Q: The target is a HicA family addiction module toxin: MSSVDYSRLRSLAARRLIRALLDEGFLFVRQRGSHRRYAHPDGRRVTVPFTRSGETFAAGTLKSIIELQAKWSGEDLQRMGLL

The starting nanobody, numbered sequentially along its chain, is: QLQLVESGGGLVQAGGSMRLSCAASGSVRYYSTGWHRQAPGKQRELVAAIGYRRASYDDSVKGRFTISRDNTKNTVYLQMNSLKVEDTAVYYCARTGSVLEPQLYWGQGTQVTVSS

Co-folded model of the target and the binder:
Amino acid sequence: MSSVDYSRLRSLAARRLIRALLDEGFLFVRQRGSHRRYAHPDGRRVTVPFTRSGETFAAGTLKSIIELQAKWSGEDLQRMGLL
Amino acid sequence: QLQLVESGGGLVQAGGSMRLSCAASGSVRYYSTGWHRQAPGKQRELVAAIGYRRASYDDSVKGRFTISRDNTKNTVYLQMNSLKVEDTAVYYCARTGSVLEPQLYWGQGTQVTVSS
């Protein structure tokens, strides 16, 4: 439960990731081109590539968003219904 | 267009309580709502936010501030307890649009002044 199997997340659509950010208390800040920035009151900032709501992400991009920027664990992802 | 109106600010002694309201006019498919504050000479900072499932807070206000909403009145509240002089600021609410059509709407701000 502490590690994330990103092969299971390859089909995660951008709209679902953004929905999870909003559900978890992130607020949209701005969009510049195909990149949207979200901010959390605890200081976290997440940038999401977003061209179409159904697009998915390369595994490295997902890992950066989830682990480095949003700082979500596998337990967090299960709670959010993403795993 | 969506308009956001903050109310409830004013002068309060340290240790006191105050409740801010952010009322929206119009029906908007929605979002998160955030409360920001800006002290004189400082940058605007996000201190509380509420989405569908969770409220979230900056560490400096955790345990003292509570964000909540009443969807029947299209209003978001910020309950501020145990107020400190450093909480003095103009408080702004901001609301984001939907996942597909993000828009950021700001209210006009309401002054909160905490005296010692």
């Amino acid at each position: 439960m502490s590690s994330v199997d990103y092969s299971r997340l390859r089909s995660l659509a951008a709209r679902r990731l953004i929905r999870a950010l909003l559900d978890e208390g992130f607020l949209f800040v701005r969009q510049r081109g195909s990149h949207r920035r979200y901010a959390h009151p605890d200081g976290r900032r997440v940038t999401v590539p977003f061209t179409r709501s159904g697009e998915t992400f390369a595994a490295g991009t997902l890992k950066s968003i989830i682990e480095l920027q949003a700082k979500w664990s596998g337990e967090d992802l299960q709670r959010m219904g993403l795993l | 267009q969506l308009q956001l109106v903050e109310s409830g600010g004013g002068l309060v002694q340290a240790g006191g309580s105050m409740r801010l309201s952010c009322a929206a006019s119009g029906s908007v498919r929605y979002y998160s709502t955030g409360w920001h504050r800006q002290a004189p000479g400082k940058q605007r900072e996000l201190v509380a936010a509420i989405g569908y499932r969770r409220a979230s807070y900056d560490d400096s206000v955790k345990g003292r501030f509570t964000i909540s909403r009443d969807n029947t009145k299209n209003t978001v509240y910020l309950q501020m307890n145990s107020l400190k002089v450093e909480d003095t600021a103009v408080y702004y609410c901001a609301r984001t649009g939907s996942v597909l059509e993000p828009q950021l709407y700001w209210g006009q701000g309401t002054q909160v002044t905490v005296s010692s």

A: All structures and binding outcomes here are computer predictions, not measurements.

Q: What does Gln103His do in the binder's CDR3?

A: It comes out about level in the prediction and is not kept. Gln103 only grazes target Phe28, and histidine finds no lasting partner, so little seems to be at stake in this exchange.

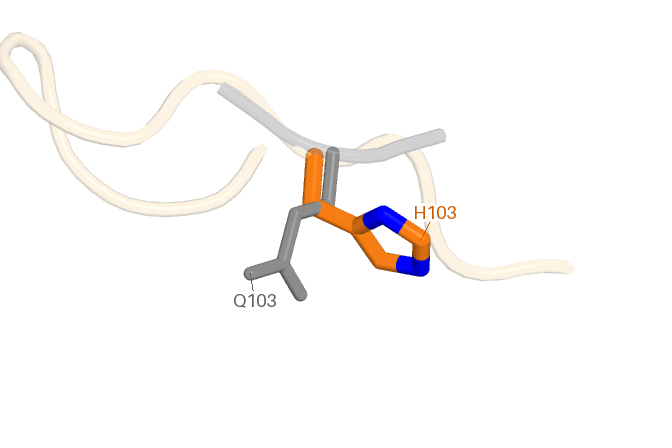
Gln103His, with the old side chain gray and the new one orange; target residues, blue elsewhere, are too distant to appear. These views use one predicted model apiece and draw its polar contacts as dashes; some don't hold up in repeat predictions, and the text doesn't count them.

Q: And Thr96Trp, in the same loop?

A: That is computed to be unfavorable. Thr96 rests against target Leu27 and Phe28, whereas the tryptophan variant has no reliable placement. The large ring may not fit there.

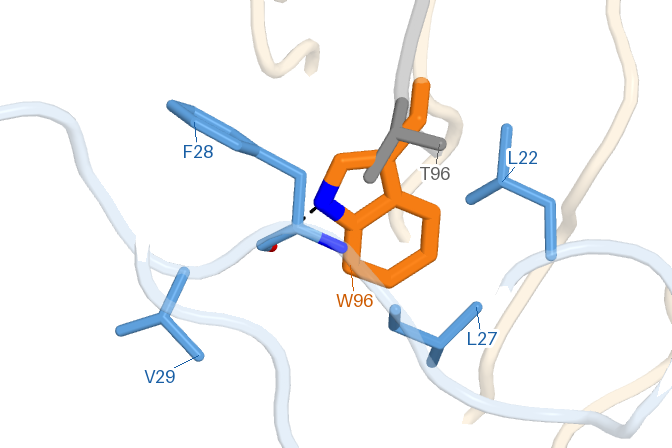
Thr96Trp with target Leu22, Leu27, Phe28 and Val29.

Q: What about pairing Ala94Leu with Leu104Phe in CDR3?

A: The pair comes out behind the starting design. Ala94 originally brushes target Leu27, and Leu104 lies against target Phe28. Enlarging both leaves the pose uncertain, perhaps through crowding, though neither can be blamed alone.

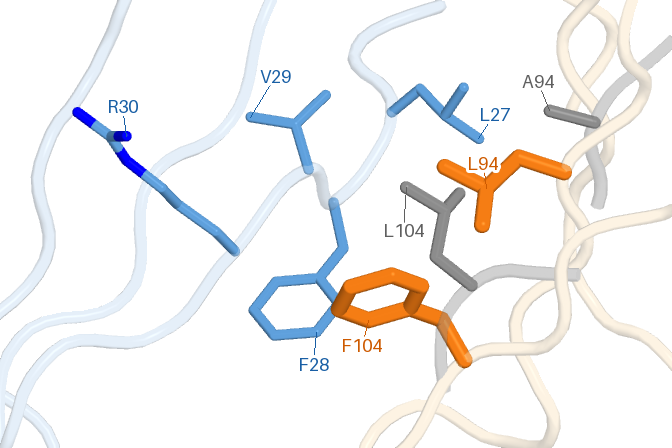
Ala94Leu and Leu104Phe with target Leu27, Phe28, Val29 and Arg30.

Q: How does Gly51Leu fare in CDR2?

A: It falls far behind in the prediction. Gly51 just reaches target Leu22, and with leucine no dependable pose emerges. Having no side chain may be what lets this position approach the target.

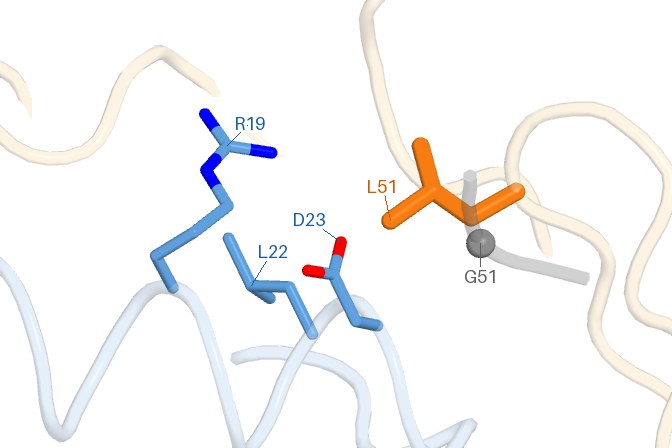
Gly51Leu with target Arg19, Leu22 and Asp23.

Q: What happens with Ser32Ala in CDR1?

A: It comes out ahead and becomes the best design so far. Serine contacts target Leu22 and hydrogen-bonds to the backbone of target Leu22 and Phe26. Alanine gives up those bonds and nestles against target Leu22 and Leu27, while binder Arg53 loses a bond to target Arg79's backbone. Burying a hydroxyl means stripping away its water, so a methyl group may suit this leucine patch better.

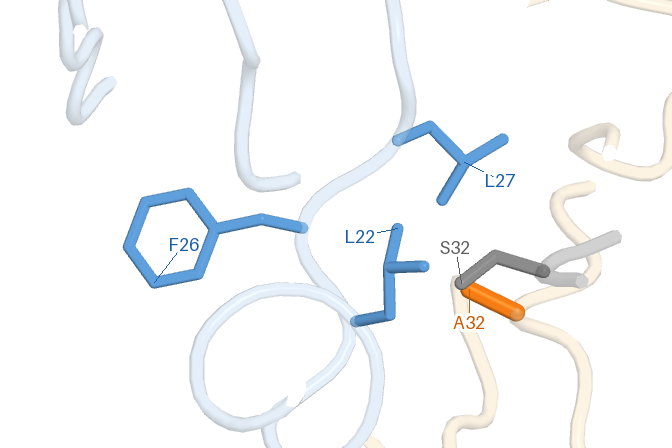
Ser32Ala with target Leu22, Phe26 and Leu27.

Q: With Ala32 carried forward, what does Arg53His do in CDR2?

A: The substitution is computed to be unfavorable. Arg53 makes a salt bridge and a backbone hydrogen bond with target Asp23, and also touches target Glu24. Histidine retains only packing against Asp23. Shorter and mostly uncharged, it probably complements this acidic patch less well.

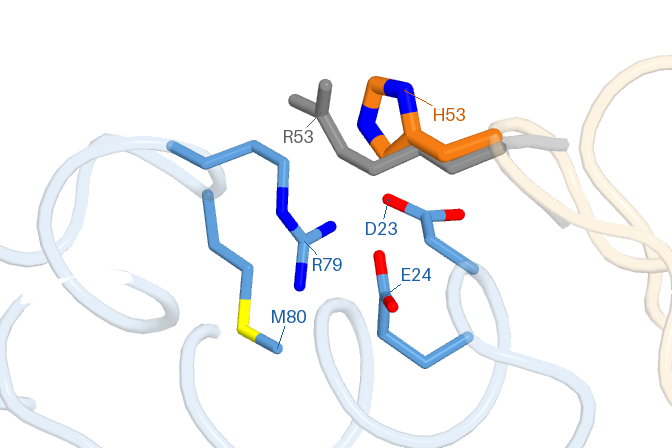
Arg53His with target Asp23, Glu24, Arg79 and Met80.

Q: And Ser56Ile together with Tyr57Trp, further along CDR2?

A: This variant lands far behind the best design so far. Ser56 hydrogen-bonds to target His40 and sits against target Pro41, while Tyr57 skims target Pro41 and Asp42. The variant cannot be placed with confidence. Losing serine's hydroxyl or adding bulk at either site could be responsible.

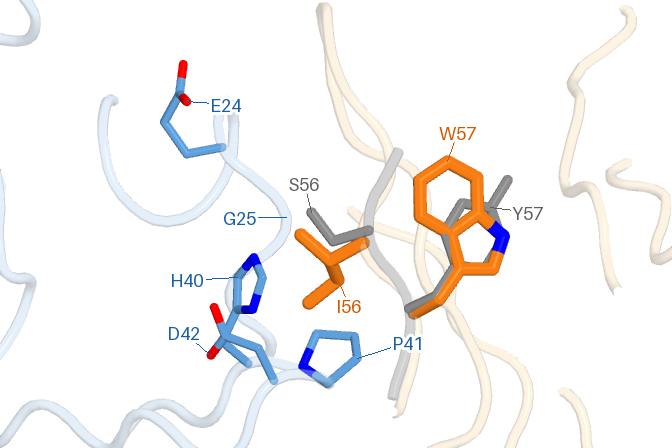
Ser56Ile and Tyr57Trp laid onto the earlier pose, with target His40, Pro41 and Asp42.

Q: What of Ala94Phe in CDR3?

A: It is computed to be strongly unfavorable. Phenylalanine presses on target Leu27, which alanine hardly reaches, but the binder shifts. Despite new backbone bonds to target Asp23, binder Ala32 loses target Leu27 and binder Leu46 loses target His40. The ring seems to make its contact by displacing others.

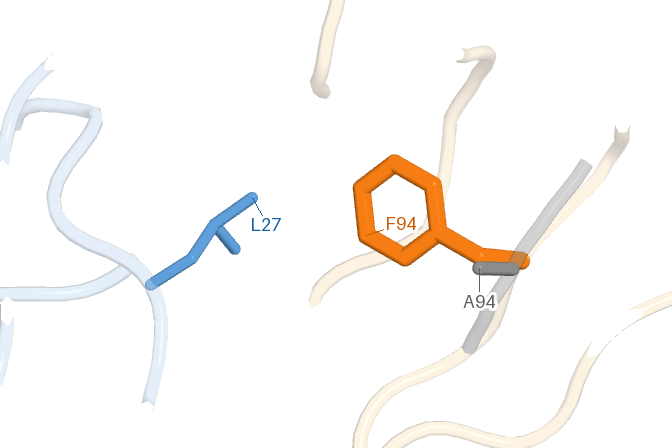
Ala94Phe with target Leu27, the old binder laid onto the new pose.

Q: How does Gln103Ala compare?

A: It comes out behind. Both residues only graze target Phe28. Elsewhere, binder Thr96 gains a hydrogen bond to that residue's backbone, and binder Ala32 loses target Leu27. These contacts offer no clear explanation.

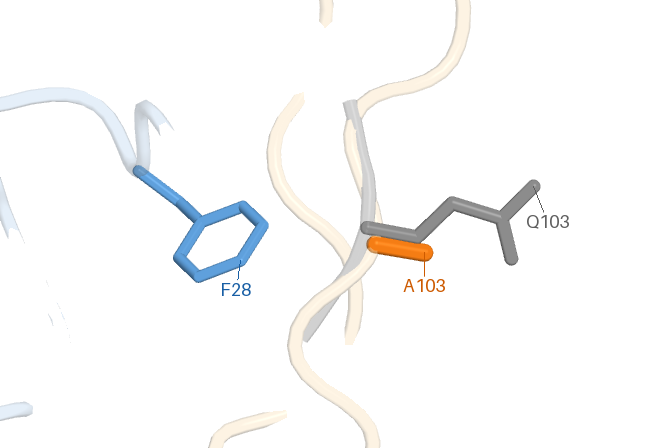
Gln103Ala with target Phe28.

Q: And Tyr30Thr in CDR1?

A: The prediction puts it behind. Tyr30 has a backbone hydrogen bond with target Arg19, whereas threonine holds no steady contact. Binder Val99 also loses its packing on that arginine, so tyrosine may help position the neighboring loops.

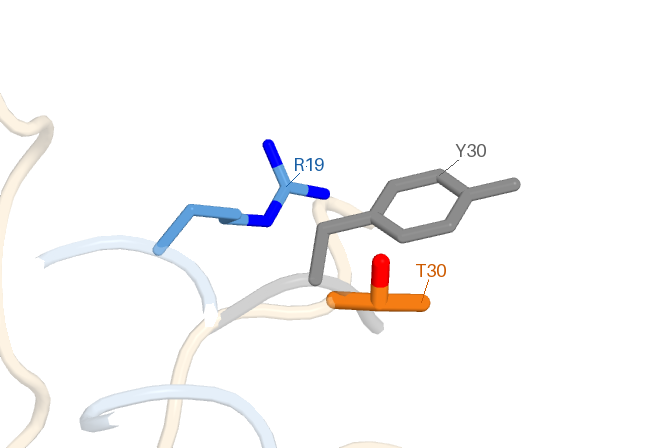
Tyr30Thr with target Arg19.

Q: What does Pro102Ser do in CDR3?

A: It comes out far behind. Proline lies against target Phe28 and Arg36; serine keeps Phe28 but trades Arg36 for Gln31. Binder Leu100 and Glu101 gain backbone bonds to target Arg36, yet binder Arg53 loses its salt bridge to target Asp23. Proline's rigid ring plausibly maintains a loop shape that the wider interface depends on.

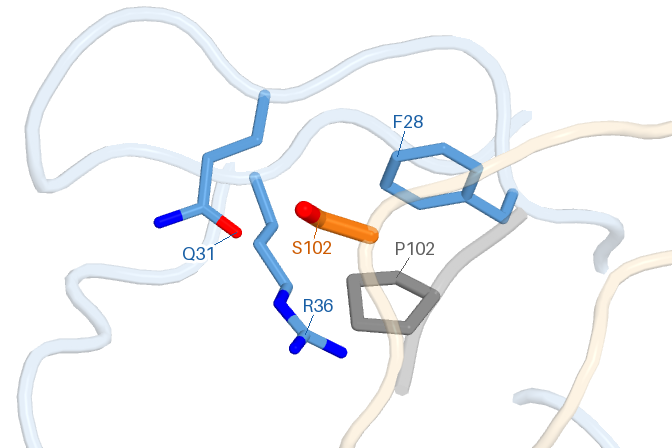
Pro102Ser with target Phe28, Gln31 and Arg36.

Q: How about Gln103His combined with Leu104Phe?

A: The combination is computed to be highly unfavorable. Both original residues lightly touch target Phe28, Leu104 also brushes target Leu27, and the variant has no trustworthy pose. Suspicion falls on phenylalanine, since Gln103His alone changes little, but that comparison comes from the starting design.

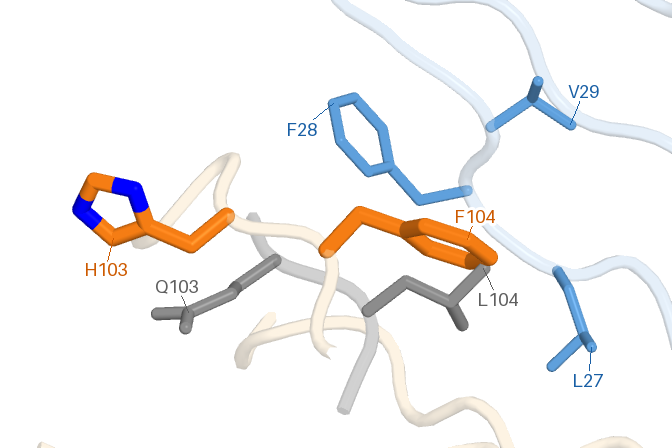
Gln103His and Leu104Phe with target Leu27, Phe28 and Val29.

Q: And Gly51Ile in CDR2?

A: It trails by a wide margin in the prediction. Glycine lies just within reach of target Leu22, Asp23 and Gly25, and isoleucine leaves the pose unresolved. As with leucine, there may be no room for a branched side chain.

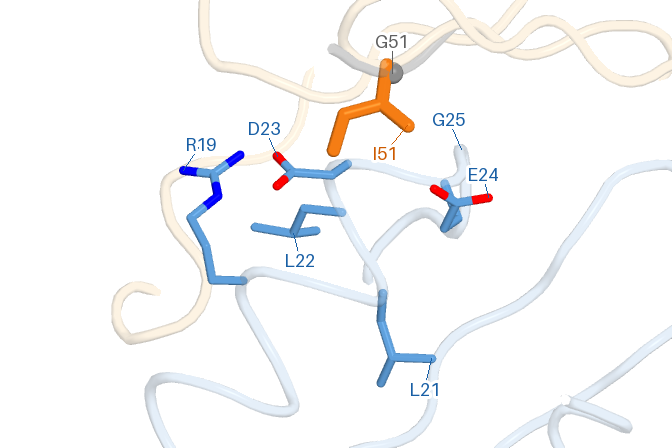
Gly51Ile laid onto the earlier pose, with target Leu22, Asp23 and Gly25.

Q: What happens with Ser98Gly in CDR3?

A: It is computed to be favorable and joins Ala32 in the best design so far. Serine has no stable target contact. Glycine brushes target Leu22, and binder Pro102 adds packing on target Gln31. The benefit may be indirect, with glycine's small size and backbone freedom letting the loop settle.

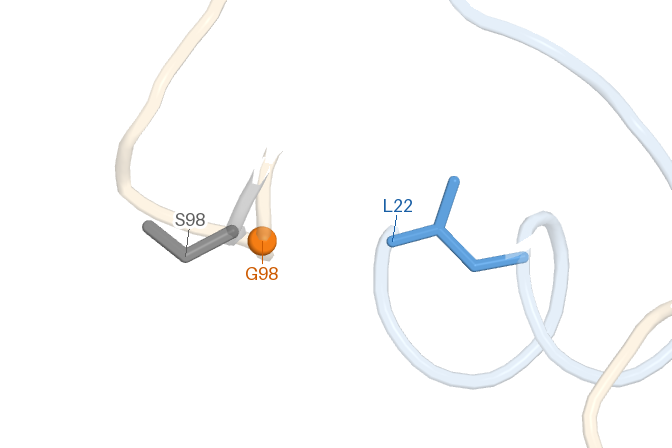
Ser98Gly with target Leu22.

Q: On that background, what does Gly51His do?

A: It comes out far behind. Unlike glycine, histidine packs against target Leu22 and hydrogen-bonds to its backbone. Other contacts form too, but binder Tyr30 and Ser56 lose their hydrogen bonds to target Arg19 and His40, respectively. Bulk here apparently disturbs the surrounding fit, as leucine and isoleucine also suggest.

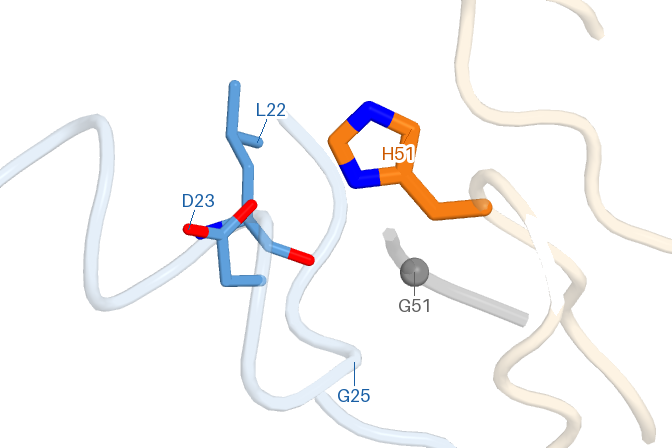
Gly51His with target Leu22, Asp23 and Gly25.

Q: And Val99Phe with Pro102Asp, both in CDR3?

A: Together they are computed to be unfavorable. Phenylalanine keeps valine's packing on target Arg15, Ile18 and Arg19 and adds Leu22, but drops the backbone bond to target Arg36. Aspartate keeps target Phe28 while losing proline's contacts with target Gln31 and Arg36. Binder Ala32 also parts from both target leucines. Either substitution could account for the setback.

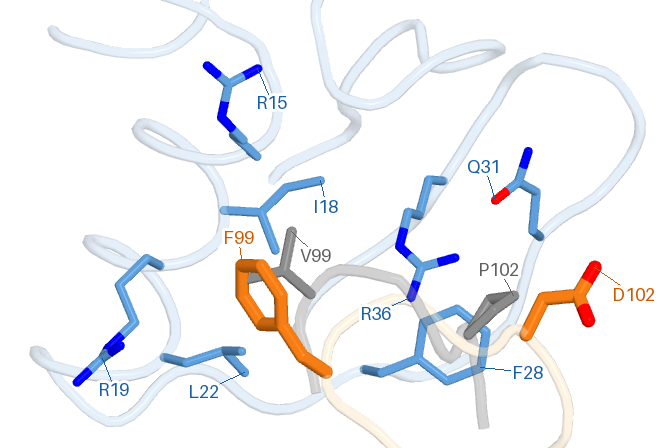
Val99Phe and Pro102Asp with target Arg15, Ile18, Arg19, Leu22, Phe28, Gln31 and Arg36.

Q: What about Tyr57Leu in CDR2 with Gln103His in CDR3?

A: This variant comes out ahead, and both substitutions are kept. Leu57 retains tyrosine's faint contact with target Pro41 but not Asp42, and His103 grazes target Phe28 as glutamine does. Binder Leu104 gains packing on target Leu27, while binder Ser56 loses packing on target His40. These small changes do not clearly explain the gain, and Tyr57Leu is not seen alone, so credit stays with the pair.

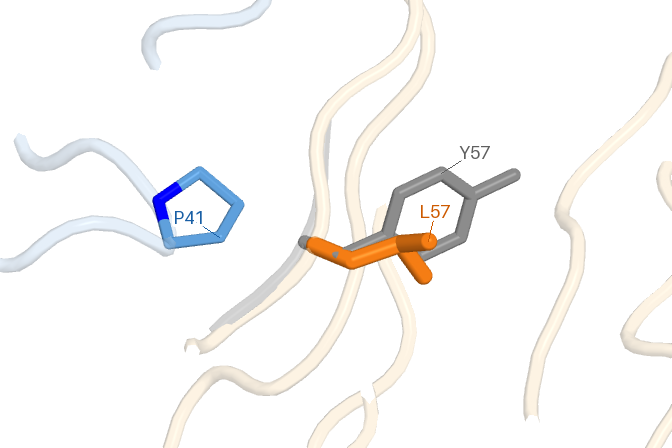
Tyr57Leu with target Pro41.

Q: How does Gly34Ser fare in CDR1?

A: It falls behind the best design so far. Serine sits against target Leu27, which glycine only skims, but binder Ala32 and Leu104 both lose their hold on that leucine. Even a small side chain may compete for this space.

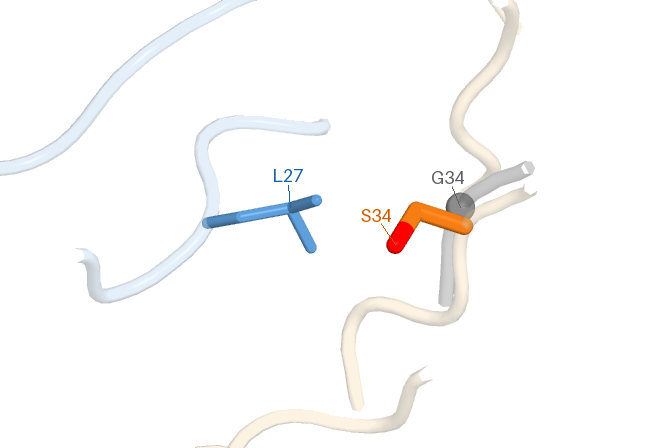
Gly34Ser with target Leu27.

Q: And Gly98Ile in CDR3?

A: The computed effect is unfavorable. Isoleucine adds glancing contacts with target Arg19 and Arg36 to the one with Leu22. Binder Val99 gains target Phe50, but binder Pro102 loses target Gln31, the contact that arrives with Gly98. This fits a loop that prefers glycine's flexibility.

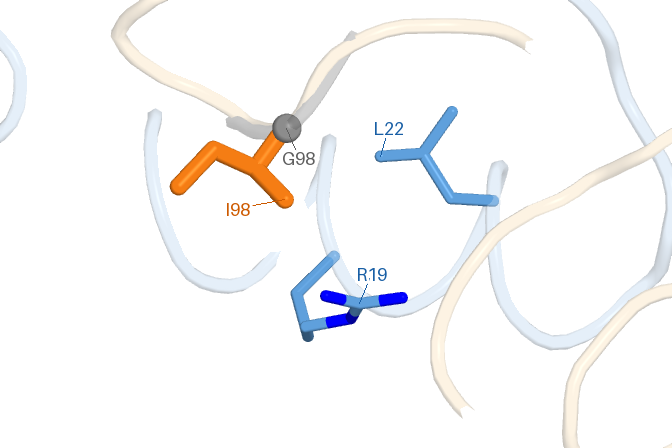
Gly98Ile with target Arg19 and Leu22.

Q: Which design is best overall?

A: The one carrying Ser32Ala, Tyr57Leu, Ser98Gly and Gln103His, which comes out far ahead of the start and has a confidently predicted interface: QLQLVESGGGLVQAGGSMRLSCAASGSVRYYATGWHRQAPGKQRELVAAIGYRRASLDDSVKGRFTISRDNTKNTVYLQMNSLKVEDTAVYYCARTGGVLEPHLYWGQGTQVTVSS

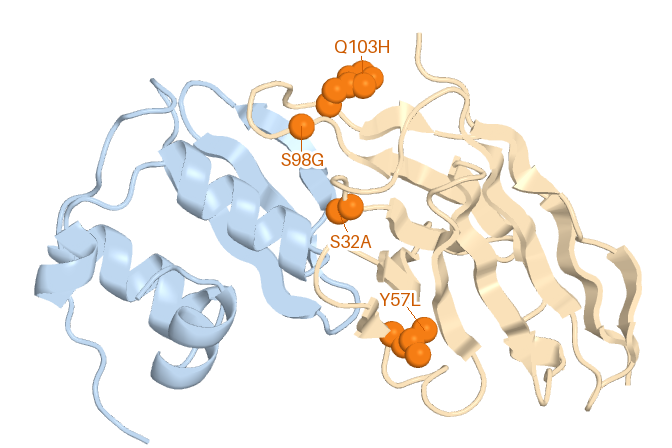
The final complex, with the target pale blue, the binder pale orange and the substituted side chains as orange spheres.

Q: What does this target want from a binder?

A: The predictions favor compact side chains on the target's hydrophobic Leu22, Leu27 and Phe28 patch, supplied by binder Ala32, Thr96, Pro102 and Leu104. Binder Val99 covers the target helix at Arg15, Ile18 and Arg19, where binder Tyr30 adds a backbone bond. The target's acidic Asp23 and Glu24 pair with positive binder Arg53 and Arg54. Around target His40 and Pro41, binder Leu46 and Ala49 provide nonpolar packing and Ser56 a hydrogen bond.

The predictions also favor glycine at binder positions 34, 51 and 98. They disfavor bulk at 51, 94 and 96, and the loss of Tyr30, Arg53's charge or Pro102's ring. A new local contact tends not to help when it displaces established ones.